# Fitting a minibinder to a putative integron gene cassette protein

A phenylalanine on a short helical stretch, with other aromatic and aliphatic side chains nearby, marks the site studied here. The target is a putative integron gene cassette protein, and the binder is a three-helix miniprotein of 63 residues. All structures and outcomes are computed, with the predicted interface assessed in place of any measurement.

Target sequence: MPTTPWTTFRQPDGDREYLVLLTELPLRWFRDLPGFFGHTLRIQSQLRSTSGVIGYSLLARVFRKRFWTLSVWEDEAALKAFVAQAPHLTAMRSLRGKMMNTRFIRWRIRGSEYPPKWPEALGRLTQG

Starting binder: DEMEELLDFVRELLASDKIPPAVIRAMYDLFREQYDDADDEERREVIREIVRLLKEYLERKLA

The predicted pose of the binder on its target:
């Protein structure tokens, strides 16, 4: 699968629980790719200065116009704070109407299970 | 066909000369990773051409 290596900002404690988020982003048109990647680069920069993020990995299937983000967070409060701030907030507003149905799935892992595996994460989208 | 549409889009994008090189670099890295996931020769040929165009563009902008 065409995934990025994990970007890890800190090592999780093996005994603690962490929040995992999988986001599926189905883009409608190839013409929106540059804008989508521009937002992605800005969000990656935001993540580097974000408290409470453990790490992330990206998956892209360009010919199907589908993109995924798999990320691990200290807790839901850290995730909510991140989502509510620019540039992530700006990206979500700008991409509205340019995406088909997006999906967001959350679950918990122990730090010893970090990083979550992509096949397992994608399987959760088909199970509900 | 979506393969021709994608290729034409990339040609137009690069001709516009309005996209930041960092975004073009991200596209280059992305398309390079798609090659091994392609399931037919047509997709692989399109990927090779896209990667070539993006690389040439980046080399001109950074030279």
């Amino acid at each position: 699968m065409p995934t990025t290596p994990w970007t890890t900002f800190r090592q999780p404690d093996g005994d603690r629980e962490y929040l995992v988020l999988l986001t599926e982003l189905p883009l409608r048109w190839f013409r929106d790719l540059p804008g989508f990647f521009g937002h992605t680069l800005r969000i990656q920069s935001q993540l580097r200065s974000t408290s409470g993020v453990i790490g992330y990995s990206l998956l892209a299937r360009v010919f199907r116009k589908r993109f995924w983000t798999l990320s691990v967070w200290e807790d839901e409060a850290a995730l909510k704070a991140f989502v509510a701030q620019a540039p992530h907030l700006t990206a979500m507003r700008s991409l509205r109407g340019k995406m088909m149905n997006t999906r967001f799935i959350r679950w918990r892992i122990r730090g010893s299970e970090y990083p979550p595996k992509w096949p397992e994460a994608l399987g959760r989208l088909t199970q509900g | 066909d979506e393969m021709e549409e994608l290729l034409d889009f990339v040609r137009e994008l690069l001709a516009s000369d309005k996209i930041p090189p960092a975004v073009i670099r991200a596209m280059y890295d992305l398309f390079r990773e798609q090659y091994d996931d392609a399931d037919d020769e047509e997709r692989r040929e399109v990927i090779r051409e896209i990667v070539r165009l993006l690389k040439e563009y980046l080399e001109r902008k950074l030279a």

That phenylalanine is the target's Phe63, initially met by the binder's Met3, Leu6, Arg43 and Ile47. The binder's first helix also reaches target Phe30 and Pro34, while its second lies along Phe37, Ala60 and Val62. Each design makes swaps in the binder and is compared with the parent, the best design so far.

## 1. Position 22

Glycine in place of Ala22 yields a binder predicted to be equivalent to the parent. Both residues, in helix 2, only graze target Leu41, so the methyl group seems to contribute little. The parent stays.

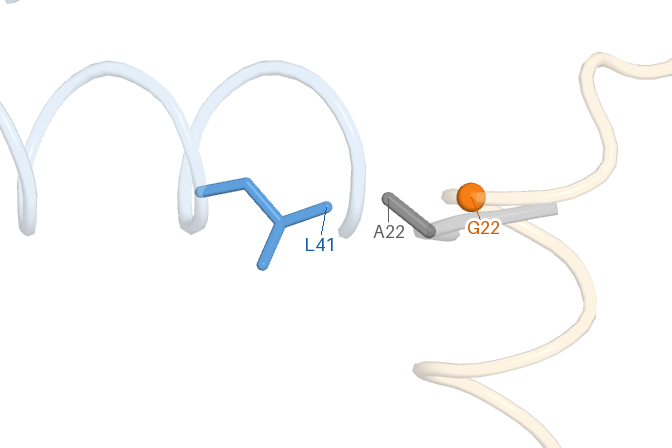
Glycine in place of Ala22 near target Leu41, with the old side chain gray, the new one orange and target residues blue. Dashes in these pictures mark polar contacts in a single prediction; the description keeps to bonds found in a majority of the models.

## 2. Positions 3 and 5

Predicted affinity with glutamine in place of Met3 and lysine in place of Glu5 is essentially unchanged. In helix 1, glutamine keeps methionine's contact with target Phe63, while lysine gives up a marginal touch on target Phe30. Position 3 apparently tolerates a polar tip. Neither swap is kept.

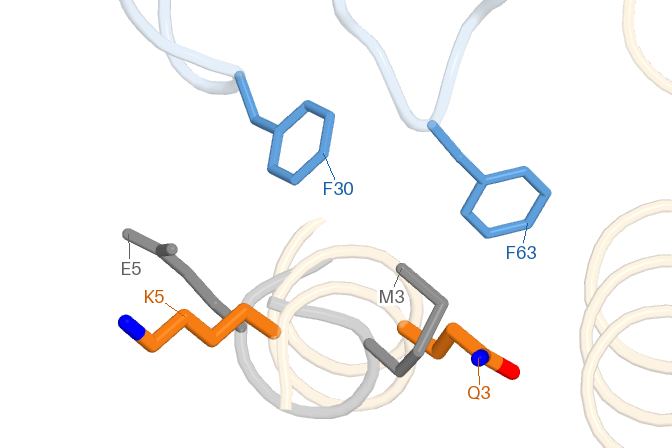
Glutamine in place of Met3 and lysine in place of Glu5, with target Phe30 and Phe63.

## 3. Positions 6 and 34

Carrying glutamate in place of Leu6 and valine in place of Gln34, the binder is impaired in predicted binding, and its placement becomes uncertain. In the parent, Leu6 touches target Phe30 and Phe63, and Gln34 hydrogen-bonds to the backbone of target Ala60 and Val62. A charge suits those rings poorly, and valine's side chain cannot form hydrogen bonds, so either swap could be responsible. Both are dropped.

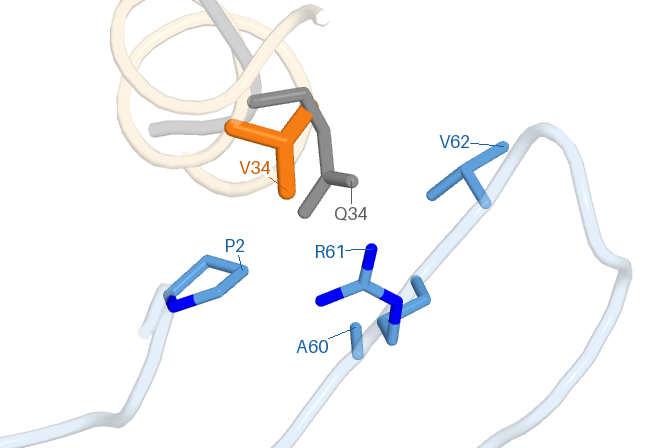
Valine in place of Gln34, laid onto the parent's pose, with target Pro2, Ala60, Arg61 and Val62.

## 4. Positions 3 and 30

With glutamate in place of Met3 and phenylalanine in place of Leu30, computed binding comes out stronger. Glu3 still meets target Phe63. The new ring in helix 2 touches target Phe37, Ala60 and Val62, as leucine did, perhaps covering them more fully.

The binder's Val46 also reaches target Phe63, while Gln34 loses its backbone hydrogen bonds and Glu2 its salt bridge to target Lys65. This comparison cannot divide the credit between the swaps. The pair becomes the parent.

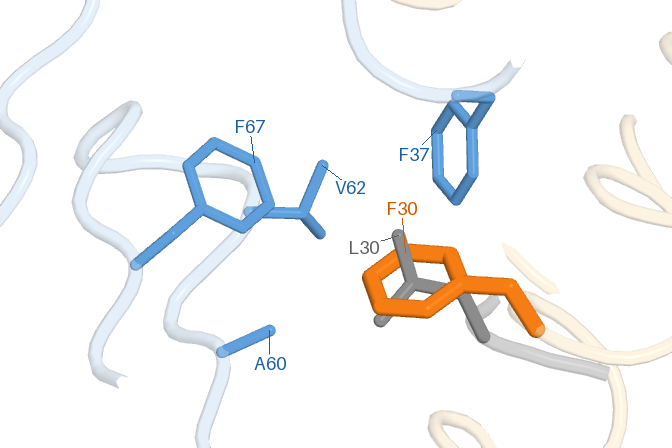
Phenylalanine in place of Leu30, with target Phe37, Ala60, Val62 and Phe67.

## 5. Positions 13 and 37

Introduced together, isoleucine in place of Leu13 and glutamate in place of Asp37 do not appreciably alter modelled binding. Isoleucine, in helix 1, only brushes target Pro34, which leucine rests against. The longer acid in the loop keeps the contacts with target Met1 and Pro2. The parent stays.

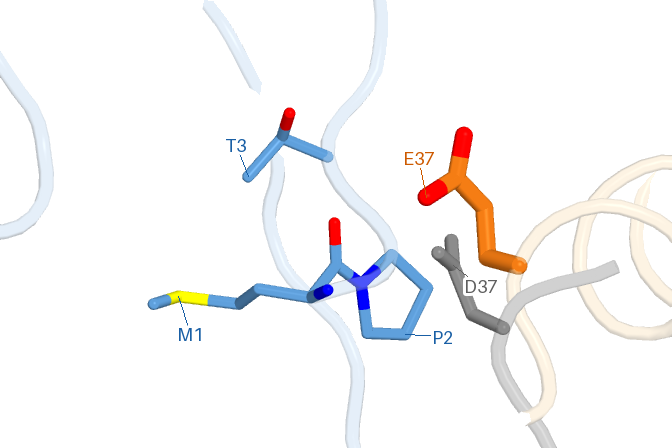
Glutamate in place of Asp37, with target Met1, Pro2 and Thr3.

## 6. Position 3

Tryptophan in place of Glu3 yields a much looser predicted binder, with no reliable placement on the target. Methionine, glutamine and glutamate all fit beside target Phe63 and are all flexible, so the rigid indole may simply be too bulky. Glu3 stays.

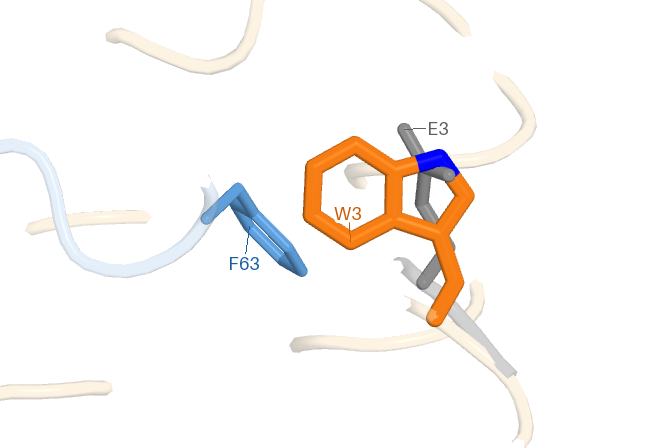
Tryptophan in place of Glu3, with target Phe63.

## 7. Position 30

Expected affinity with methionine in place of the binder's Phe30 is about the same. Methionine touches the same target residues, Phe37, Ala60 and Val62, and Gln34 regains its backbone hydrogen bonds. A long, adaptable hydrophobic chain can apparently stand in for the ring. The parent stays.

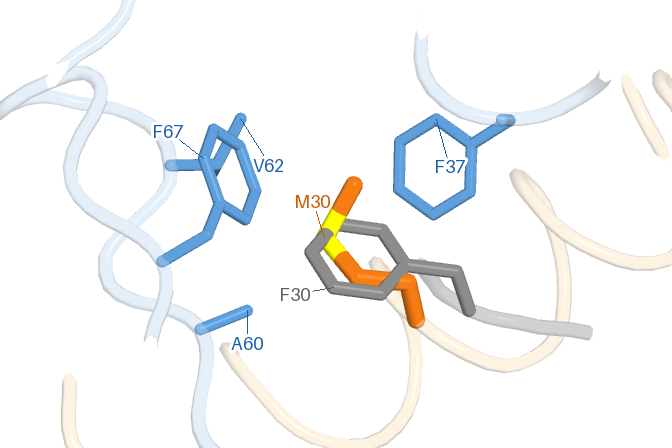
Methionine in place of binder Phe30, with target Phe37, Ala60, Val62 and Phe67.

## 8. Position 9

Carrying tryptophan in place of Phe9, the binder is predicted to bind less well. Both rings reach from helix 1 to target Phe30, Arg31 and Pro34. The contacts do not explain the loss, though the larger ring may fit awkwardly. Phe9 stays.

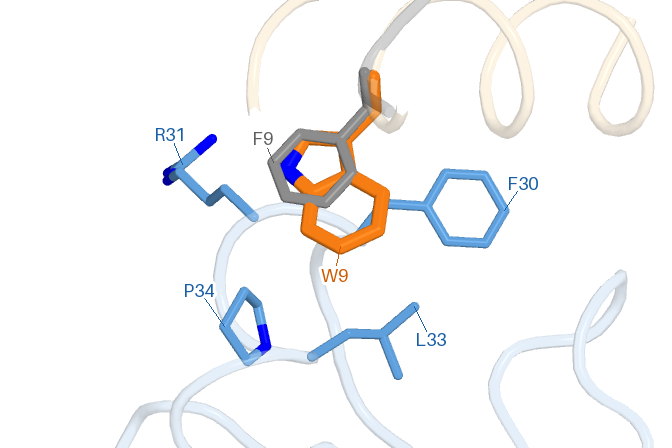
Tryptophan in place of Phe9, with target Phe30, Arg31, Leu33 and Pro34.

## 9. Positions 9 and 43

With leucine in place of Phe9 and isoleucine in place of Arg43, computed binding comes out about equal to the parent's. Leucine keeps target Phe30 and Arg31 but loses Pro34, which the binder's Met27 now touches. Isoleucine, in helix 3, keeps target Phe63 and removes a positive charge near target Arg64. A loss and a gain may cancel. Neither swap is kept.

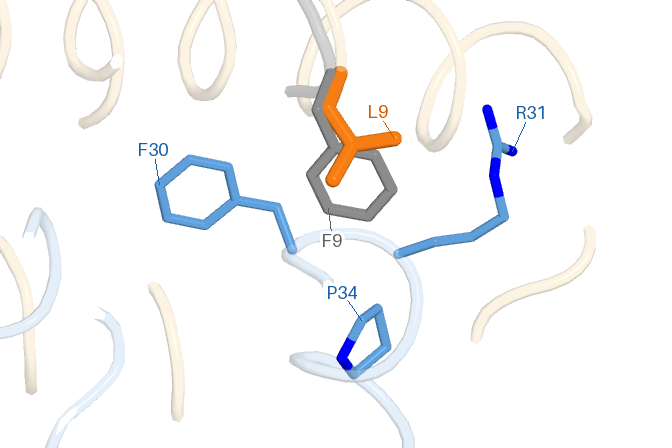
Leucine in place of Phe9, with target Phe30, Arg31 and Pro34.

## 10. Position 43

Swapped into the parent, glutamine in place of Arg43 boosts predicted binding. It preserves the contact with target Phe63 without setting a like charge beside target Arg64. Relief of repulsion is the likely reason, a benefit that the accompanying swap may have masked in design 9. This becomes the parent.

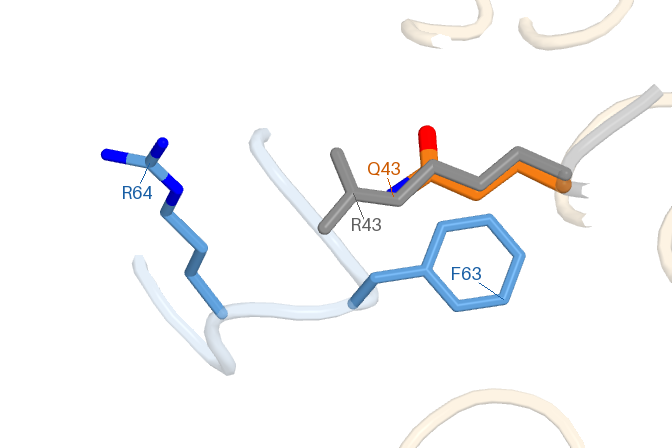
Glutamine in place of Arg43, with target Phe63 and Arg64.

## 11. Positions 6 and 34

Glutamate in place of Leu6 and tryptophan in place of Gln34 yield a far looser predicted binder whose position is uncertain. In this parent, Gln34 only skims target Pro2, Ala60 and Val62, while Leu6 still contacts target Phe30 and Phe63. Glu6, shared with design 3, is a natural suspect, but tryptophan could also crowd the interface. Both are dropped.

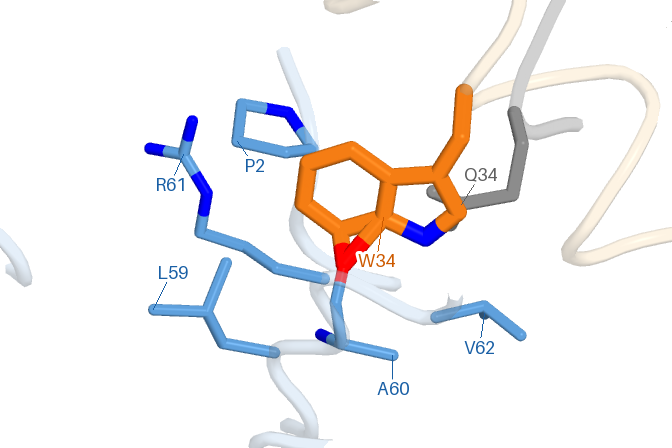
Tryptophan in place of Gln34, with target Pro2, Leu59, Ala60, Arg61 and Val62.

## 12. Position 13

Predicted affinity with methionine in place of Leu13 is greatly improved. Methionine keeps the contact with target Pro34, and the binder's Met27 now joins it there. An unbranched chain may settle against the proline ring better than leucine or isoleucine, although the contacts alone hardly explain so large a gain. This becomes the parent.

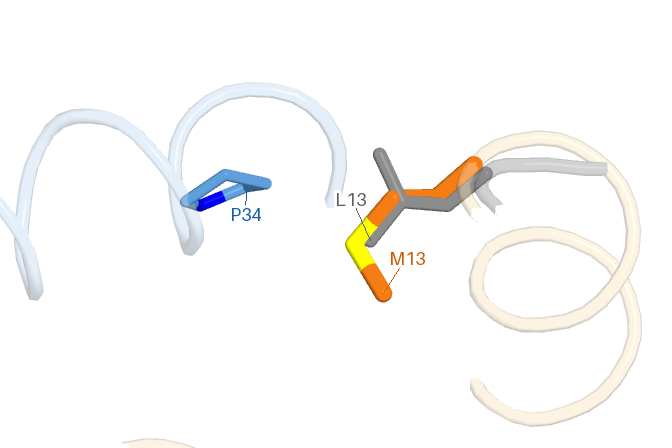
Methionine in place of Leu13, with target Pro34.

## 13. Position 19

Carrying leucine in place of Ile19, the binder is weaker in modelled binding. Both isomers touch target Pro34 from the loop after helix 1. The contacts offer no explanation, though branching nearer the backbone might suit the loop. Ile19 stays.

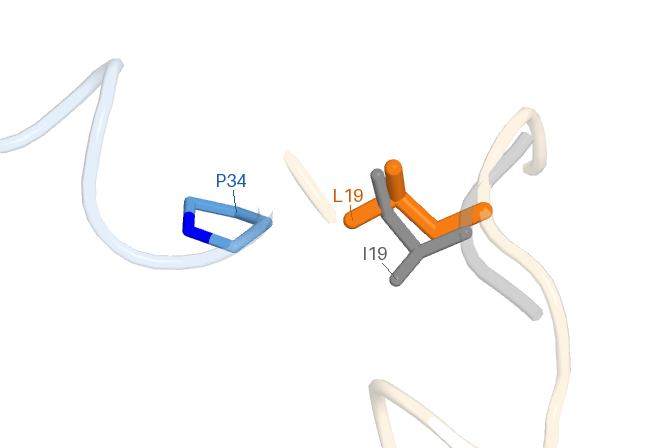
Leucine in place of Ile19, with target Pro34.

## 14. Position 30

With leucine in place of the binder's Phe30, computed binding comes out weaker. Leucine still meets target Phe37, Ala60 and Val62, and Gln34 recovers its backbone hydrogen bonds, but these do not compensate. This reversal isolates one swap from design 4 and suggests that the patch prefers the greater reach of phenylalanine or methionine. The ring stays.

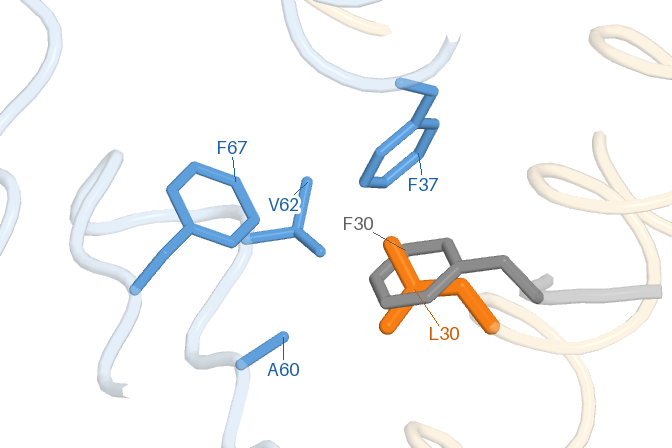
Leucine in place of binder Phe30, with target Phe37, Ala60, Val62 and Phe67.

## 15. Positions 9 and 23

Introduced together, tyrosine in place of Phe9 and lysine in place of Val23 severely impair predicted binding. Tyrosine keeps phenylalanine's contacts and adds a hydrogen bond to the backbone of target Arg31. Lysine, in helix 2, touches target Pro34 as valine did and extends to Gly35.

Meanwhile the binder's Met13 loses target Pro34, and its Glu2 loses target Phe30. Polar groups may disrupt the hydrophobic cluster around the proline, but neither swap can be singled out. Both are dropped.

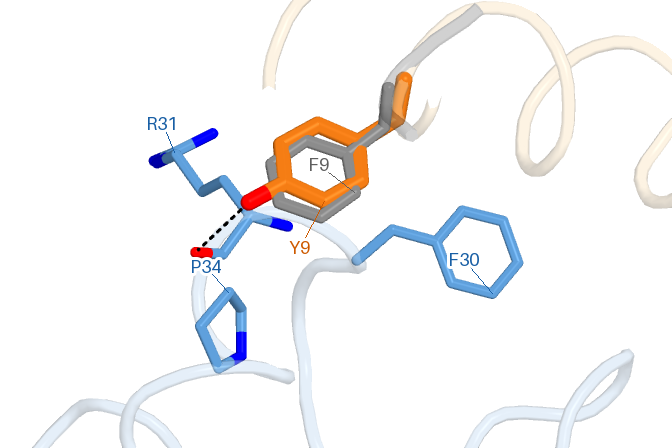
Tyrosine in place of Phe9, with target Phe30, Arg31 and Pro34.

## 16. Position 37

Glutamine in place of Asp37 yields a binder expected to match the parent. It keeps target Pro2 and adds a hydrogen bond to the backbone of Thr3, while the binder's Phe30 gains target Phe67. A hydrogen bond at this edge may do little more than replace one to water. Asp37 stays.

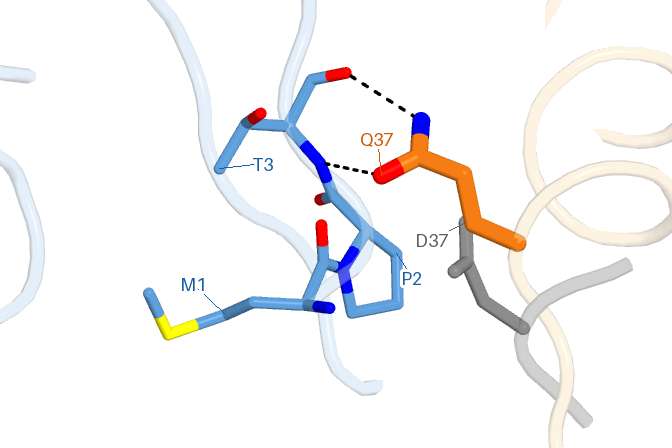
Glutamine in place of Asp37, with target Met1, Pro2 and Thr3.

## 17. Position 6

Predicted affinity with phenylalanine in place of Leu6 is sharply reduced. The ring keeps target Phe30 and Phe63 and adds Leu33 and Val62. The binder's Ile50 gains target Phe63, while Glu2 loses target Phe30. Broader contact need not mean better fit, and the ring may strain a space suited to leucine. Leu6 stays.

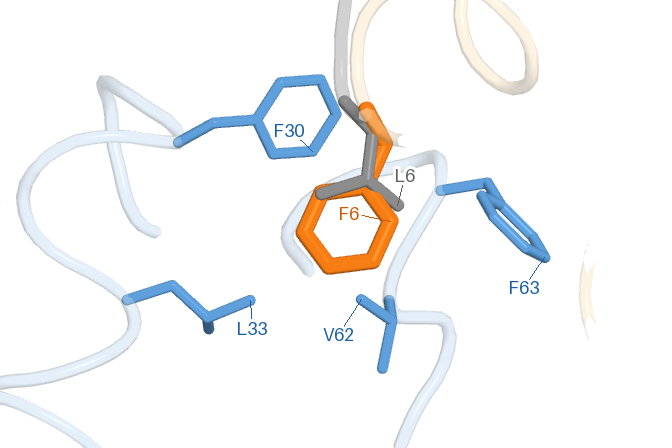
Phenylalanine in place of Leu6, with target Phe30, Leu33, Val62 and Phe63.

## What this target wants

The best design is number 12, carrying Glu3, Met13, Phe30 and Gln43. It is predicted to bind far better than the start, with a confidently modelled interface.

Final binder: DEEEELLDFVREMLASDKIPPAVIRAMYDFFREQYDDADDEEQREVIREIVRLLKEYLERKLA

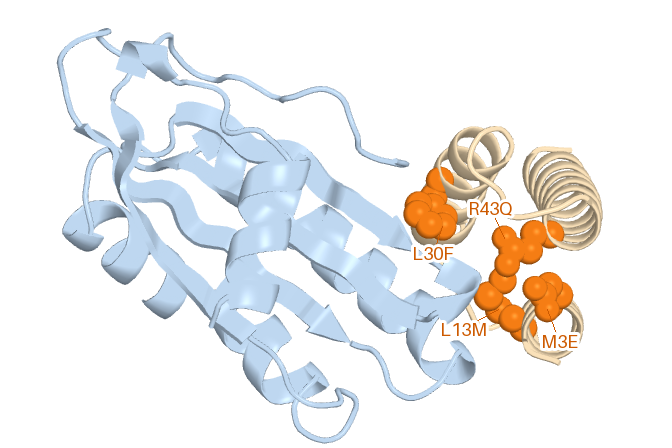
The final complex, with the target pale blue, the binder pale orange and side chains that differ from the start as orange spheres.

The predictions favor closely fitted hydrophobic side chains. Around target Pro34, they favor the binder's Met13, Ile19 and Phe9, supported by Val23 and Met27. Against target Phe37, Ala60 and Val62, binder position 30 does best with phenylalanine or methionine. Target Phe30 and Phe63 are well served by Leu6, and Phe63 also by a flexible residue at binder position 3 and by neutral glutamine at 43, alongside Val46 and Ile47. Binder positions 22 and 37 tolerate the modest swaps tried.

The predictions disfavor tryptophan at binder positions 3 and 9, phenylalanine at 6, leucine at 19 and positive charge near target Arg64. Glutamate at 6 and lysine at 23 are also suspect, though tested only alongside other swaps. Extra hydrogen bonds bring no evident gain here, so the models favor getting side-chain shape to fit first.